Researcher: A glutamate sits among exposed valines on the strands of our target, a recombinase family protein from Dermacoccus.

The target sequence is MARPQVTTYGYARVSTDKQRASLDTQREALVSRGIEARHVYADVCSGAKKSRPEFDALVRAVDDGDVIVCSKIDRLGRTMFETMETVLDLAQRGVVVETDDMGVLDPHSAAGEAQINLMLAFAQFERRRLIERTNEGVARARAQGKKLGRPTKVTPSLRSAMIAAHESGMSISEIARLHGMSRDTVRRALSGSRPTP

The starting nanobody is QVQLVESGGGSVQPGESLRLSCQASGRAISDFAVAWYRQAPGKQRELVARIYNPRTIQYGDSAWGRFTISRDNTRNTVYLQMTSLNVEDTAVYYCNGVTSGFFGFYEAENYWGRGTQVTVSS

Predicted structure:
Amino acid sequence: MARPQVTTYGYARVSTDKQRASLDTQREALVSRGIEARHVYADVCSGAKKSRPEFDALVRAVDDGDVIVCSKIDRLGRTMFETMETVLDLAQRGVVVETDDMGVLDPHSAAGEAQINLMLAFAQFERRRLIERTNEGVARARAQGKKLGRPTKVTPSLRSAMIAAHESGMSISEIARLHGMSRDTVRRALSGSRPTP
Amino acid sequence: QVQLVESGGGSVQPGESLRLSCQASGRAISDFAVAWYRQAPGKQRELVARIYNPRTIQYGDSAWGRFTISRDNTRNTVYLQMTSLNVEDTAVYYCNGVTSGFFGFYEAENYWGRGTQVTVSS
């Protein structure tokens, strides 16, 4: 049964399956701080595999007054802004976050409240900068006379098929007819291909 | 200069009570999440209690129900009130304080006291 005191949870994460020894080290460090092993959540997040099922479960489990501990704050997100949004969401729910690099982010303290407010202001600033840079890129493309296009029809898998067909002796005209594309589209796909090792 | 200084250790008999103090200097105690750890000879250091704020307190298994951690901002001190002491509570007790860092500007700071001896013997 849940005790009247708060629950302290740990979170560990590595970016590849080859780093499982590092994950074990993170788990041991969390347990040595007094966190029960059953409250330590862990994910392996390879570059192609972006889900964090254990983290998602942890976010669902925490309640007002609980604590999440991890070794570095970047474990809580894939980018700085995702991390800040996660921390802000947890703070609004009354959850304390502690990391070795950032220390204690406590929404109930004056210092923690001030830090959370600064993070919010910074996140809003960065969102506005992203919007401004996107608009500048569109404006520059229009000034250069380039047509801002639809998403390309040539997917990586389609490009690979075109390359294979061309290497087996099919002409660009034949490939274009087979895939319902212009010869220029096929030619560009063949010249822009990026081989995978 | 920032320091955490423990006091209140000593020798007591089983069943007695003792209050440890951890006083901060150089910074307000409220800037820290403060923990008490202990280490008995030949054993690994273990968490006794940690206070983040009055609503968020963690106790180790050995302390649950017997010890109380509290913070007095006016005295700049965190206390560990220990009751129903037994011989297994004999250890050096250490105060640990962790501050908040700020993303991209400064790192969190981590401080340890020198420890205070608690001895429970008949």
């Amino acid at each position: 049964m849940a005790r009247p005191q708060v629950t302290t949870y740990g979170y560990a994460r590595v970016s590849t399956d080859k780093q499982r020894a590092s994950l074990d080290t993170q788990r041991e460090a969390l347990v040595s701080r007094g966190i029960e092993a059953r409250h330590v959540y862990a994910d392996v997040c390879s570059g192609a595999k972006k889900s964090r099922p254990e983290f998602d479960a942890l976010v669902r489990a925490v309640d007002d007054g609980d604590v999440i501990v991890c070794s570095k704050i970047d474990r809580l997100g894939r980018t700085m802004f995702e991390t800040m949004e996660t921390v802000l969401d947890l703070a609004q729910r009354g959850v304390v976050v502690e990391t070795d690099d950032m220390g204690v982010l406590d929404p109930h303290s004056a210092a923690g409240e001030a830090q959370i407010n600064l993070m919010l202001a910074f996140a809003q600033f960065e969102r506005r900068r992203l919007i401004e840079r996107t608009n500048e890129g569109v404006a520059r493309a229009r000034a250069q006379g380039k047509k801002l296009g639809r998403p390309t029809k040539v997917t990586p898998s389609l490009r690979s098929a075109m390359i294979a067909a061309h290497e087996s002796g099919m002409s660009i005209s034949e490939i274009a007819r087979l895939h319902g594309m212009s010869r220029d589209t096929v030619r560009r796909a063949l010249s822009g291909s990026r081989p995978t090792p | 200069q920032v320091q955490l200084v423990e006091s209140g250790g000593g020798s007591v008999q089983p069943g007695e009570s003792l209050r440890l103090s951890c006083q901060a200097s150089g910074r307000a105690i409220s800037d820290f999440a403060v923990a008490w750890y202990r280490q008995a000879p030949g054993k690994q250091r273990e968490l006794v209690a940690r206070i983040y704020n009055p609503r968020t307190i963690q106790y180790g298994d050995s302390a649950w129900g017997r010890f109380t951690i509290s913070r007095d901002n006016t005295r700049n001190t965190v206390y560990l009130q220990m009751t129903s002491l037994n011989v297994e509570d004999t250890a050096v007790y250490y105060c640990n304080g962790v501050t908040s860092g700020f993303f991209g500007f400064y790192e969190a700071e981590n401080y340890w006291g020198r420890g205070t001896q608690v001895t429970v013997s008949s």

How do they meet?

Modeller: That glutamate is E98, numbering sequentially along each chain rather than by an antibody scheme. Binder Y52 in CDR2 hydrogen-bonds to it, while CDR3 pairs backbones with target M102 and V104 and reaches the helices. All structures and binding verdicts here come from computation, not experiment.

Researcher: What does S100N+F102Y do in CDR3?

Modeller: Computed binding goes up. Binder position 100 trades a hydrogen bond to the backbone of target V104 for packing against V104 and A111. Y102 keeps the phenylalanine's contacts with target Q115 and L118. Both mutations carry forward, though their effects cannot be separated.

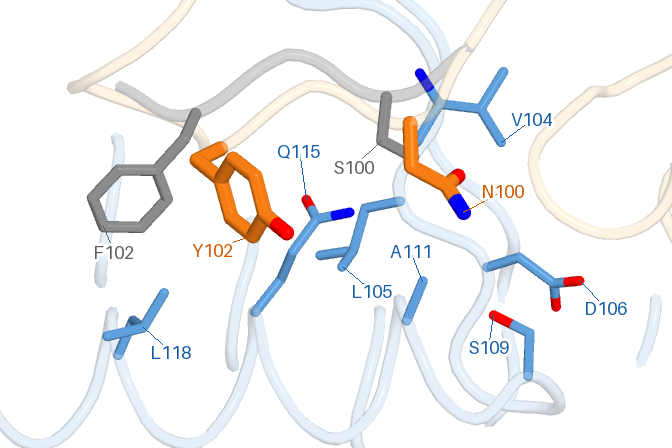
S100N+F102Y near target V104, A111, Q115 and L118, with old side chains gray, new ones orange and target residues blue. In every panel, a dashed line is a polar contact in that particular model; the description keeps to bonds found in a majority of the models.

Researcher: And N53S+R55K+G104S?

Modeller: It is predicted to be severely damaging, with no reliable placement of the binder. In CDR2, N53 had hydrogen-bonded to target D106, and R55 had engaged D64 and H108, while binder G104 hardly made contact. Serine may be too short to replace N53.

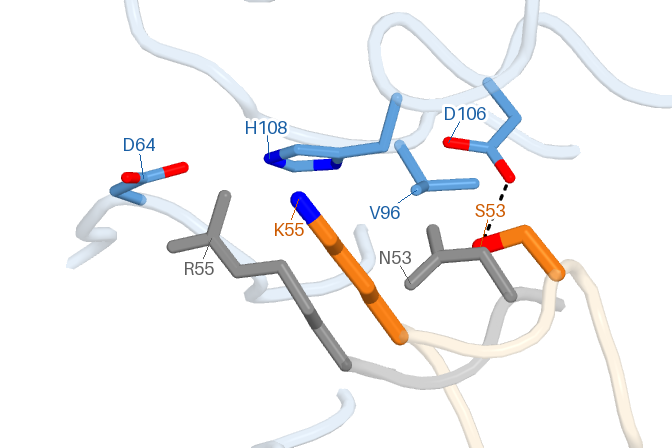
N53S+R55K beside target D64, D106 and H108.

Researcher: How about T56S+G101A?

Modeller: It is predicted to be tolerated, without gain, so neither mutation stays. Binder S56 keeps the hydrogen bond to target G65's backbone but loses packing on V96. Binder A101 rests against target M102 and shifts its backbone pairing from M102 to V104.

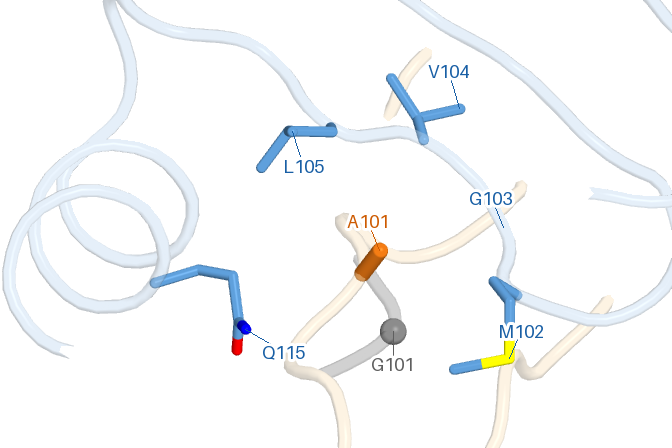
G101A near target M102, V104 and Q115.

Researcher: What about Q58N+G101I?

Modeller: Computed binding drops sharply from the best design so far. The shorter N58 in CDR2 gives up packing on target T8 and a bond to G34's backbone. Binder I101 lies against target M102 and G103 but loses glycine's backbone hydrogen bonds, perhaps because a branched side chain crowds the pairing.

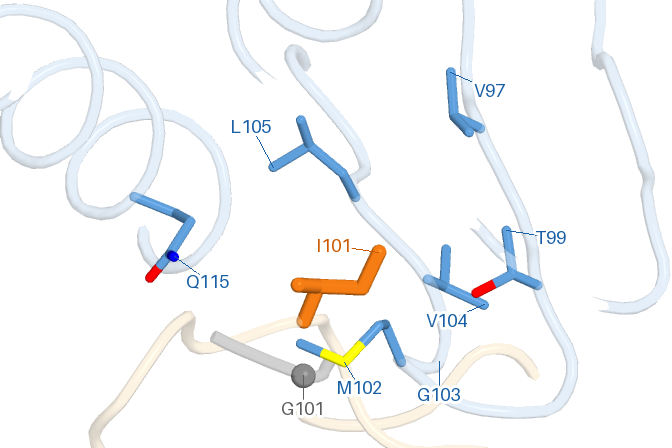
G101I with target M102, G103 and Q115.

Researcher: How does R50K+T56F+N100Y fare?

Modeller: It is far inferior by the score, and its docking is uncertain. Lysine retains the positive charge that sat near target R33. Large rings replace binder T56, which bonded to target G65, and N100, which lay against V104 and A111. Crowding is plausible but unconfirmed.

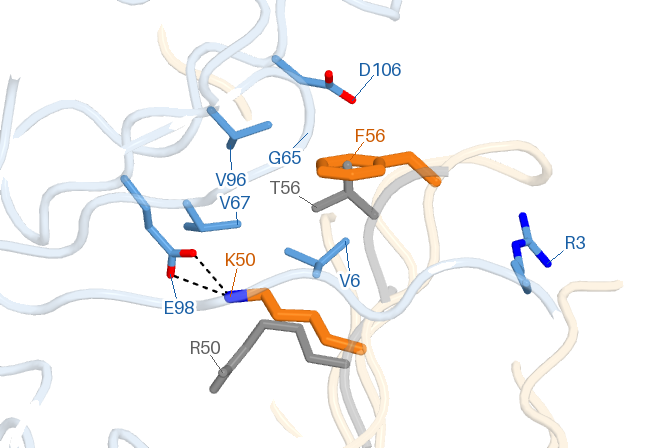
T56F+R50K near target G65, V96 and E98.

Researcher: And Y52F+I57L+F105A?

Modeller: That design is much less likely to bind, by the model. Binder F52 still covers target V67, V96 and V104 but lacks the hydroxyl that bonded to E98, and a new salt bridge from binder R50 to E98 does not rescue it. Binder positions 57 and 105 made only glancing contact, so I suspect the hydroxyl.

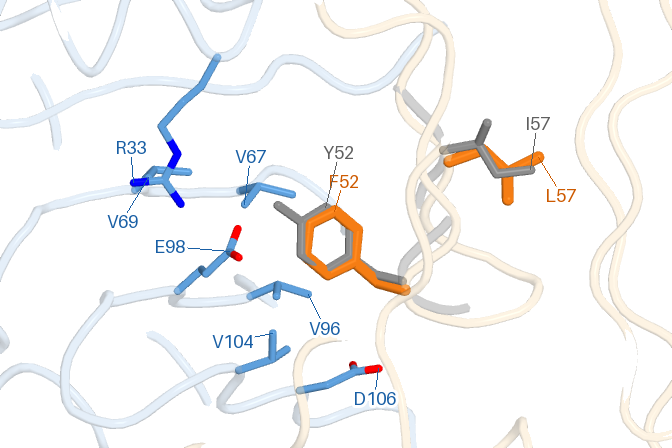
Y52F+I57L near target V67, V96, E98 and V104.

Researcher: What does N53R do alone?

Modeller: Computed binding falls steeply, and no dependable pose emerges. Binder N53 had bonded to target D106 and nestled against H108. Although arginine complements aspartate in charge, this spot seems to need the compact amide.

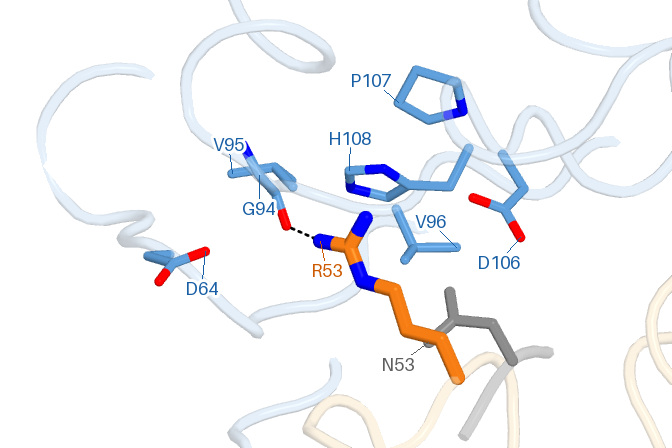
N53R beside target D106 and H108.

Researcher: What happens with N53Y+Y59S+V98I?

Modeller: It is predicted to be highly damaging, again without a trustworthy pose. Binder Y59 and V98 had little or no contact, making the loss of N53's hold on target D106 the likeliest cause.

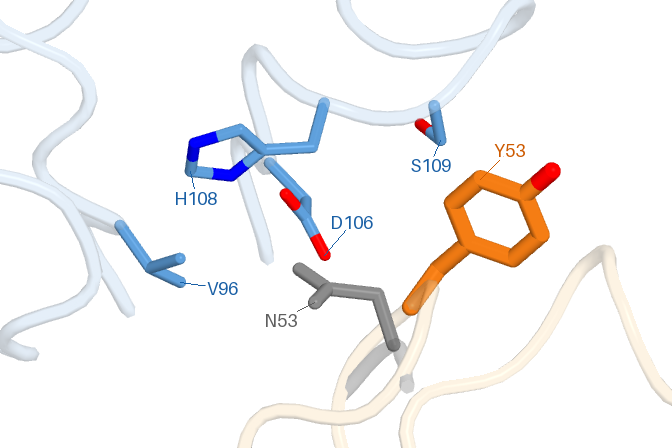
N53Y near target V96, D106 and H108.

Researcher: How about R55K+V98R+Y106V?

Modeller: This design is superior by the score, and all three mutations carry forward. In CDR3, V98 only grazed the target, whereas R98 forms salt bridges with target E98 and D100 and bonds to nearby backbone, despite approaching R33. Binder K55 keeps the salt bridge to target D64 but drops the H108 bond, and V106 makes no lasting contact. Reaching the acidic patch probably helps, though that mutation is not isolated.

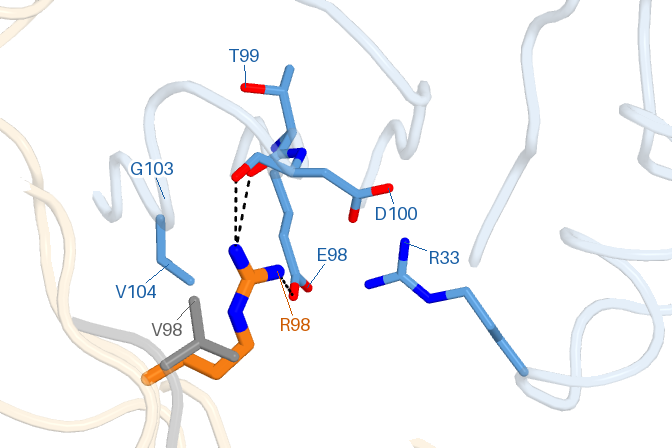
V98R among target R33, E98, T99 and D100.

Researcher: And Y59T+Y102P+G104E?

Modeller: Computed binding goes far down from the best design so far. Binder Y102 had packed against target A111 and Q115 and made a backbone hydrogen bond to Q115. Proline, lacking both the aromatic ring and a backbone NH, loses these contacts. Binder positions 59 and 104 remain marginal.

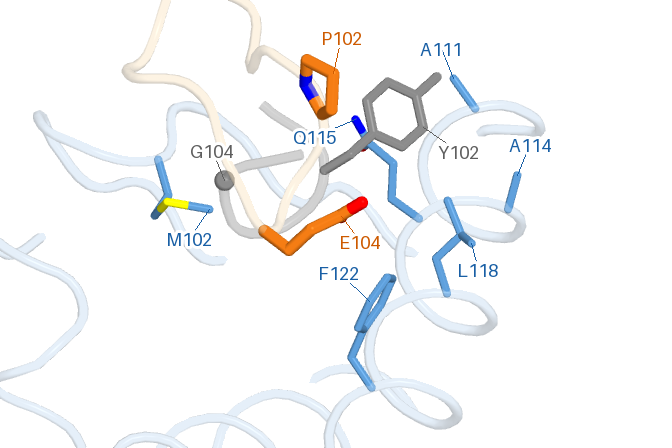
Y102P+G104E near target M102, A111 and Q115.

Researcher: What about K55R+Y102F?

Modeller: It is much inferior by the score, although both are starting residues. Binder R55 keeps the bridge to target D64 and regains H108, but approaches the positive R3. Binder F102 trades target A111 for L118 and loses the backbone bond to Q115. These changes do not fully explain so large a drop.

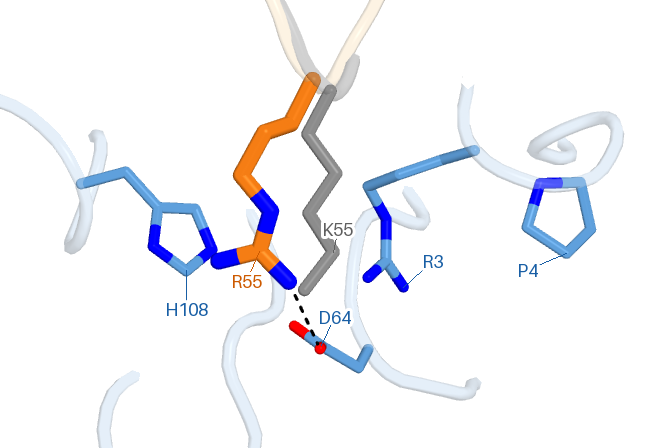
K55R with target R3, D64 and H108.

Researcher: How does Y59E+N100H do?

Modeller: It is less likely to bind, by the model. Binder H100 packs against target V104, D106 and A111, but loses asparagine's hydrogen bonds to Q115 and the V104 backbone, which may outweigh the packing. Binder E59 merely brushes target G34.

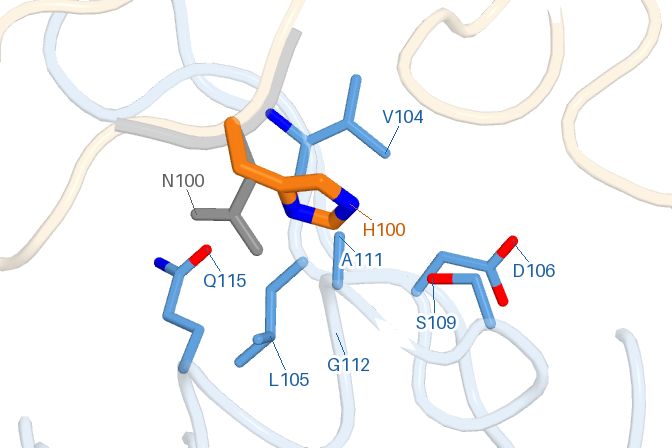
N100H near target V104, D106, A111 and Q115.

Researcher: And A33R+Y52R+A108T?

Modeller: Computed binding goes down heavily, and the pose moves. Both new arginines, in CDR1 and CDR2, bridge to target E98, but binder R33 nears the target's own R33, and Y52's packing on the valines disappears. Binder T108 gains contacts around target D101, while K55 and T56 lose their bonds to target D64 and G65. Extra charge apparently cannot substitute for fit.

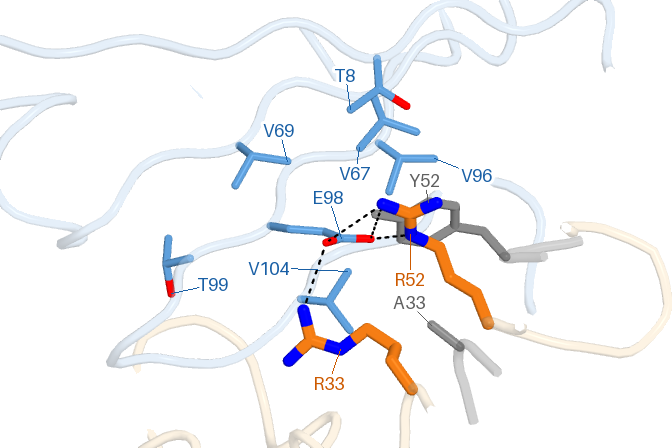
Y52R+A33R near target V67, V96, E98 and V104.

Researcher: What does R50N do?

Modeller: It is predicted to be advantageous and joins the best design so far. Binder R50 in CDR2 sat near target R33, whereas the neutral asparagine makes no persistent contact. Binder R98 also leaves R33's vicinity, shedding its bonds to target backbone, and N100 gains one to A111's backbone. Relieved repulsion is the likely explanation.

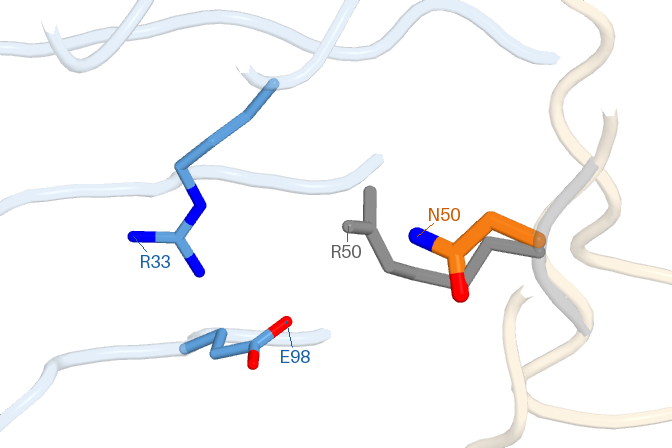
R50N with target R33 and E98.

Researcher: How about K55V+G104V?

Modeller: Computed binding goes down. Valine at binder position 55 cannot keep the salt bridge to target D64. The valine at 104 gains hydrophobic packing on target I73 and M119, but binder G101 loses its backbone pairing with M102, and N100 and Y102 let go of A111.

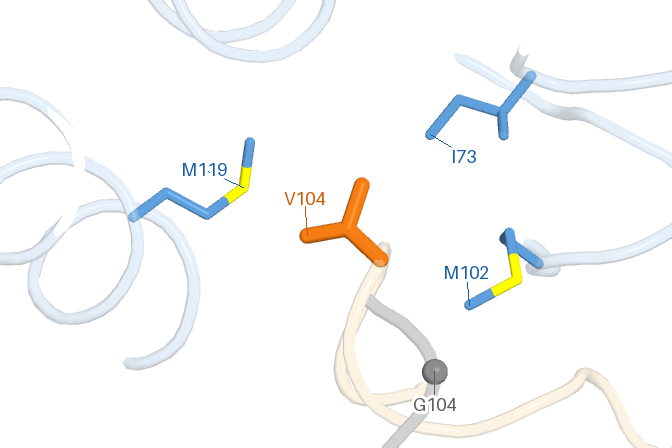
G104V near target I73, M102 and M119, with the old binder laid onto the new pose.

Researcher: And Y52W+Y102F+A108E?

Modeller: It is inferior by the score. Binder W52 still bonds to target E98 but leaves V104, and E108 touches target M102 as alanine did. Binder F102 moves from target A111 into a largely hydrophobic patch including I73, V87 and L105, while G101 switches backbone partners and N100 loses its A111 bond. The rearrangement may cost more than the packing gains.

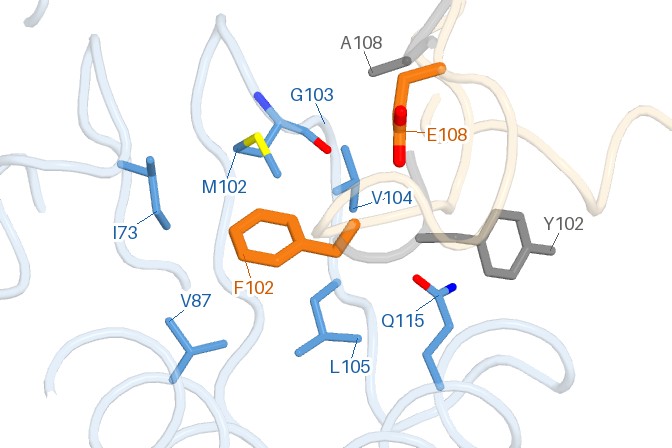
Y102F+A108E near target I73, V87, M102 and L105.

Researcher: Which design is best overall?

Modeller: The one carrying R50N+R55K+V98R+S100N+F102Y+Y106V. Its predicted binding is far better than the start's, and its interface is modelled with confidence.

Its sequence is QVQLVESGGGSVQPGESLRLSCQASGRAISDFAVAWYRQAPGKQRELVANIYNPKTIQYGDSAWGRFTISRDNTRNTVYLQMTSLNVEDTAVYYCNGRTNGYFGFVEAENYWGRGTQVTVSS

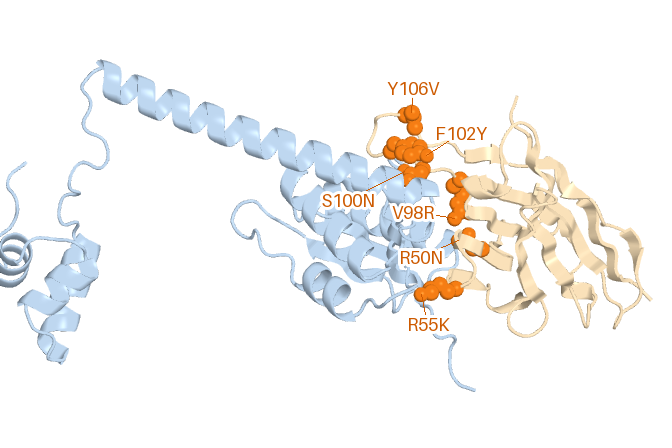
The final complex, with the target pale blue, the binder pale orange and side chains that differ from the start as orange spheres.

Researcher: What does this target want from a binder?

Modeller: In CDR2, the predictions favor tyrosine at 52, covering the target's valines and bonding to E98, asparagine at 53 for D106, and lysine at 55 for D64. A small hydroxyl side chain at 56 and glutamine at 58 reach the target's backbone. In CDR3, they favor arginine at 98 for target E98, asparagine at 100, and a small residue at 101 that permits backbone pairing. Binder Y102 lies against target A111 and Q115, while F103 and F105 supply hydrophobic rings for I73, M80, M84, L118 and M119.

They disfavor positive charge at binder position 50 near target R33, replacing N53, bulk at 101 and proline at 102. Added contacts that displace the existing hydrogen bonds and salt bridges also tend to lower predicted binding, though most of these lessons come from combined mutations.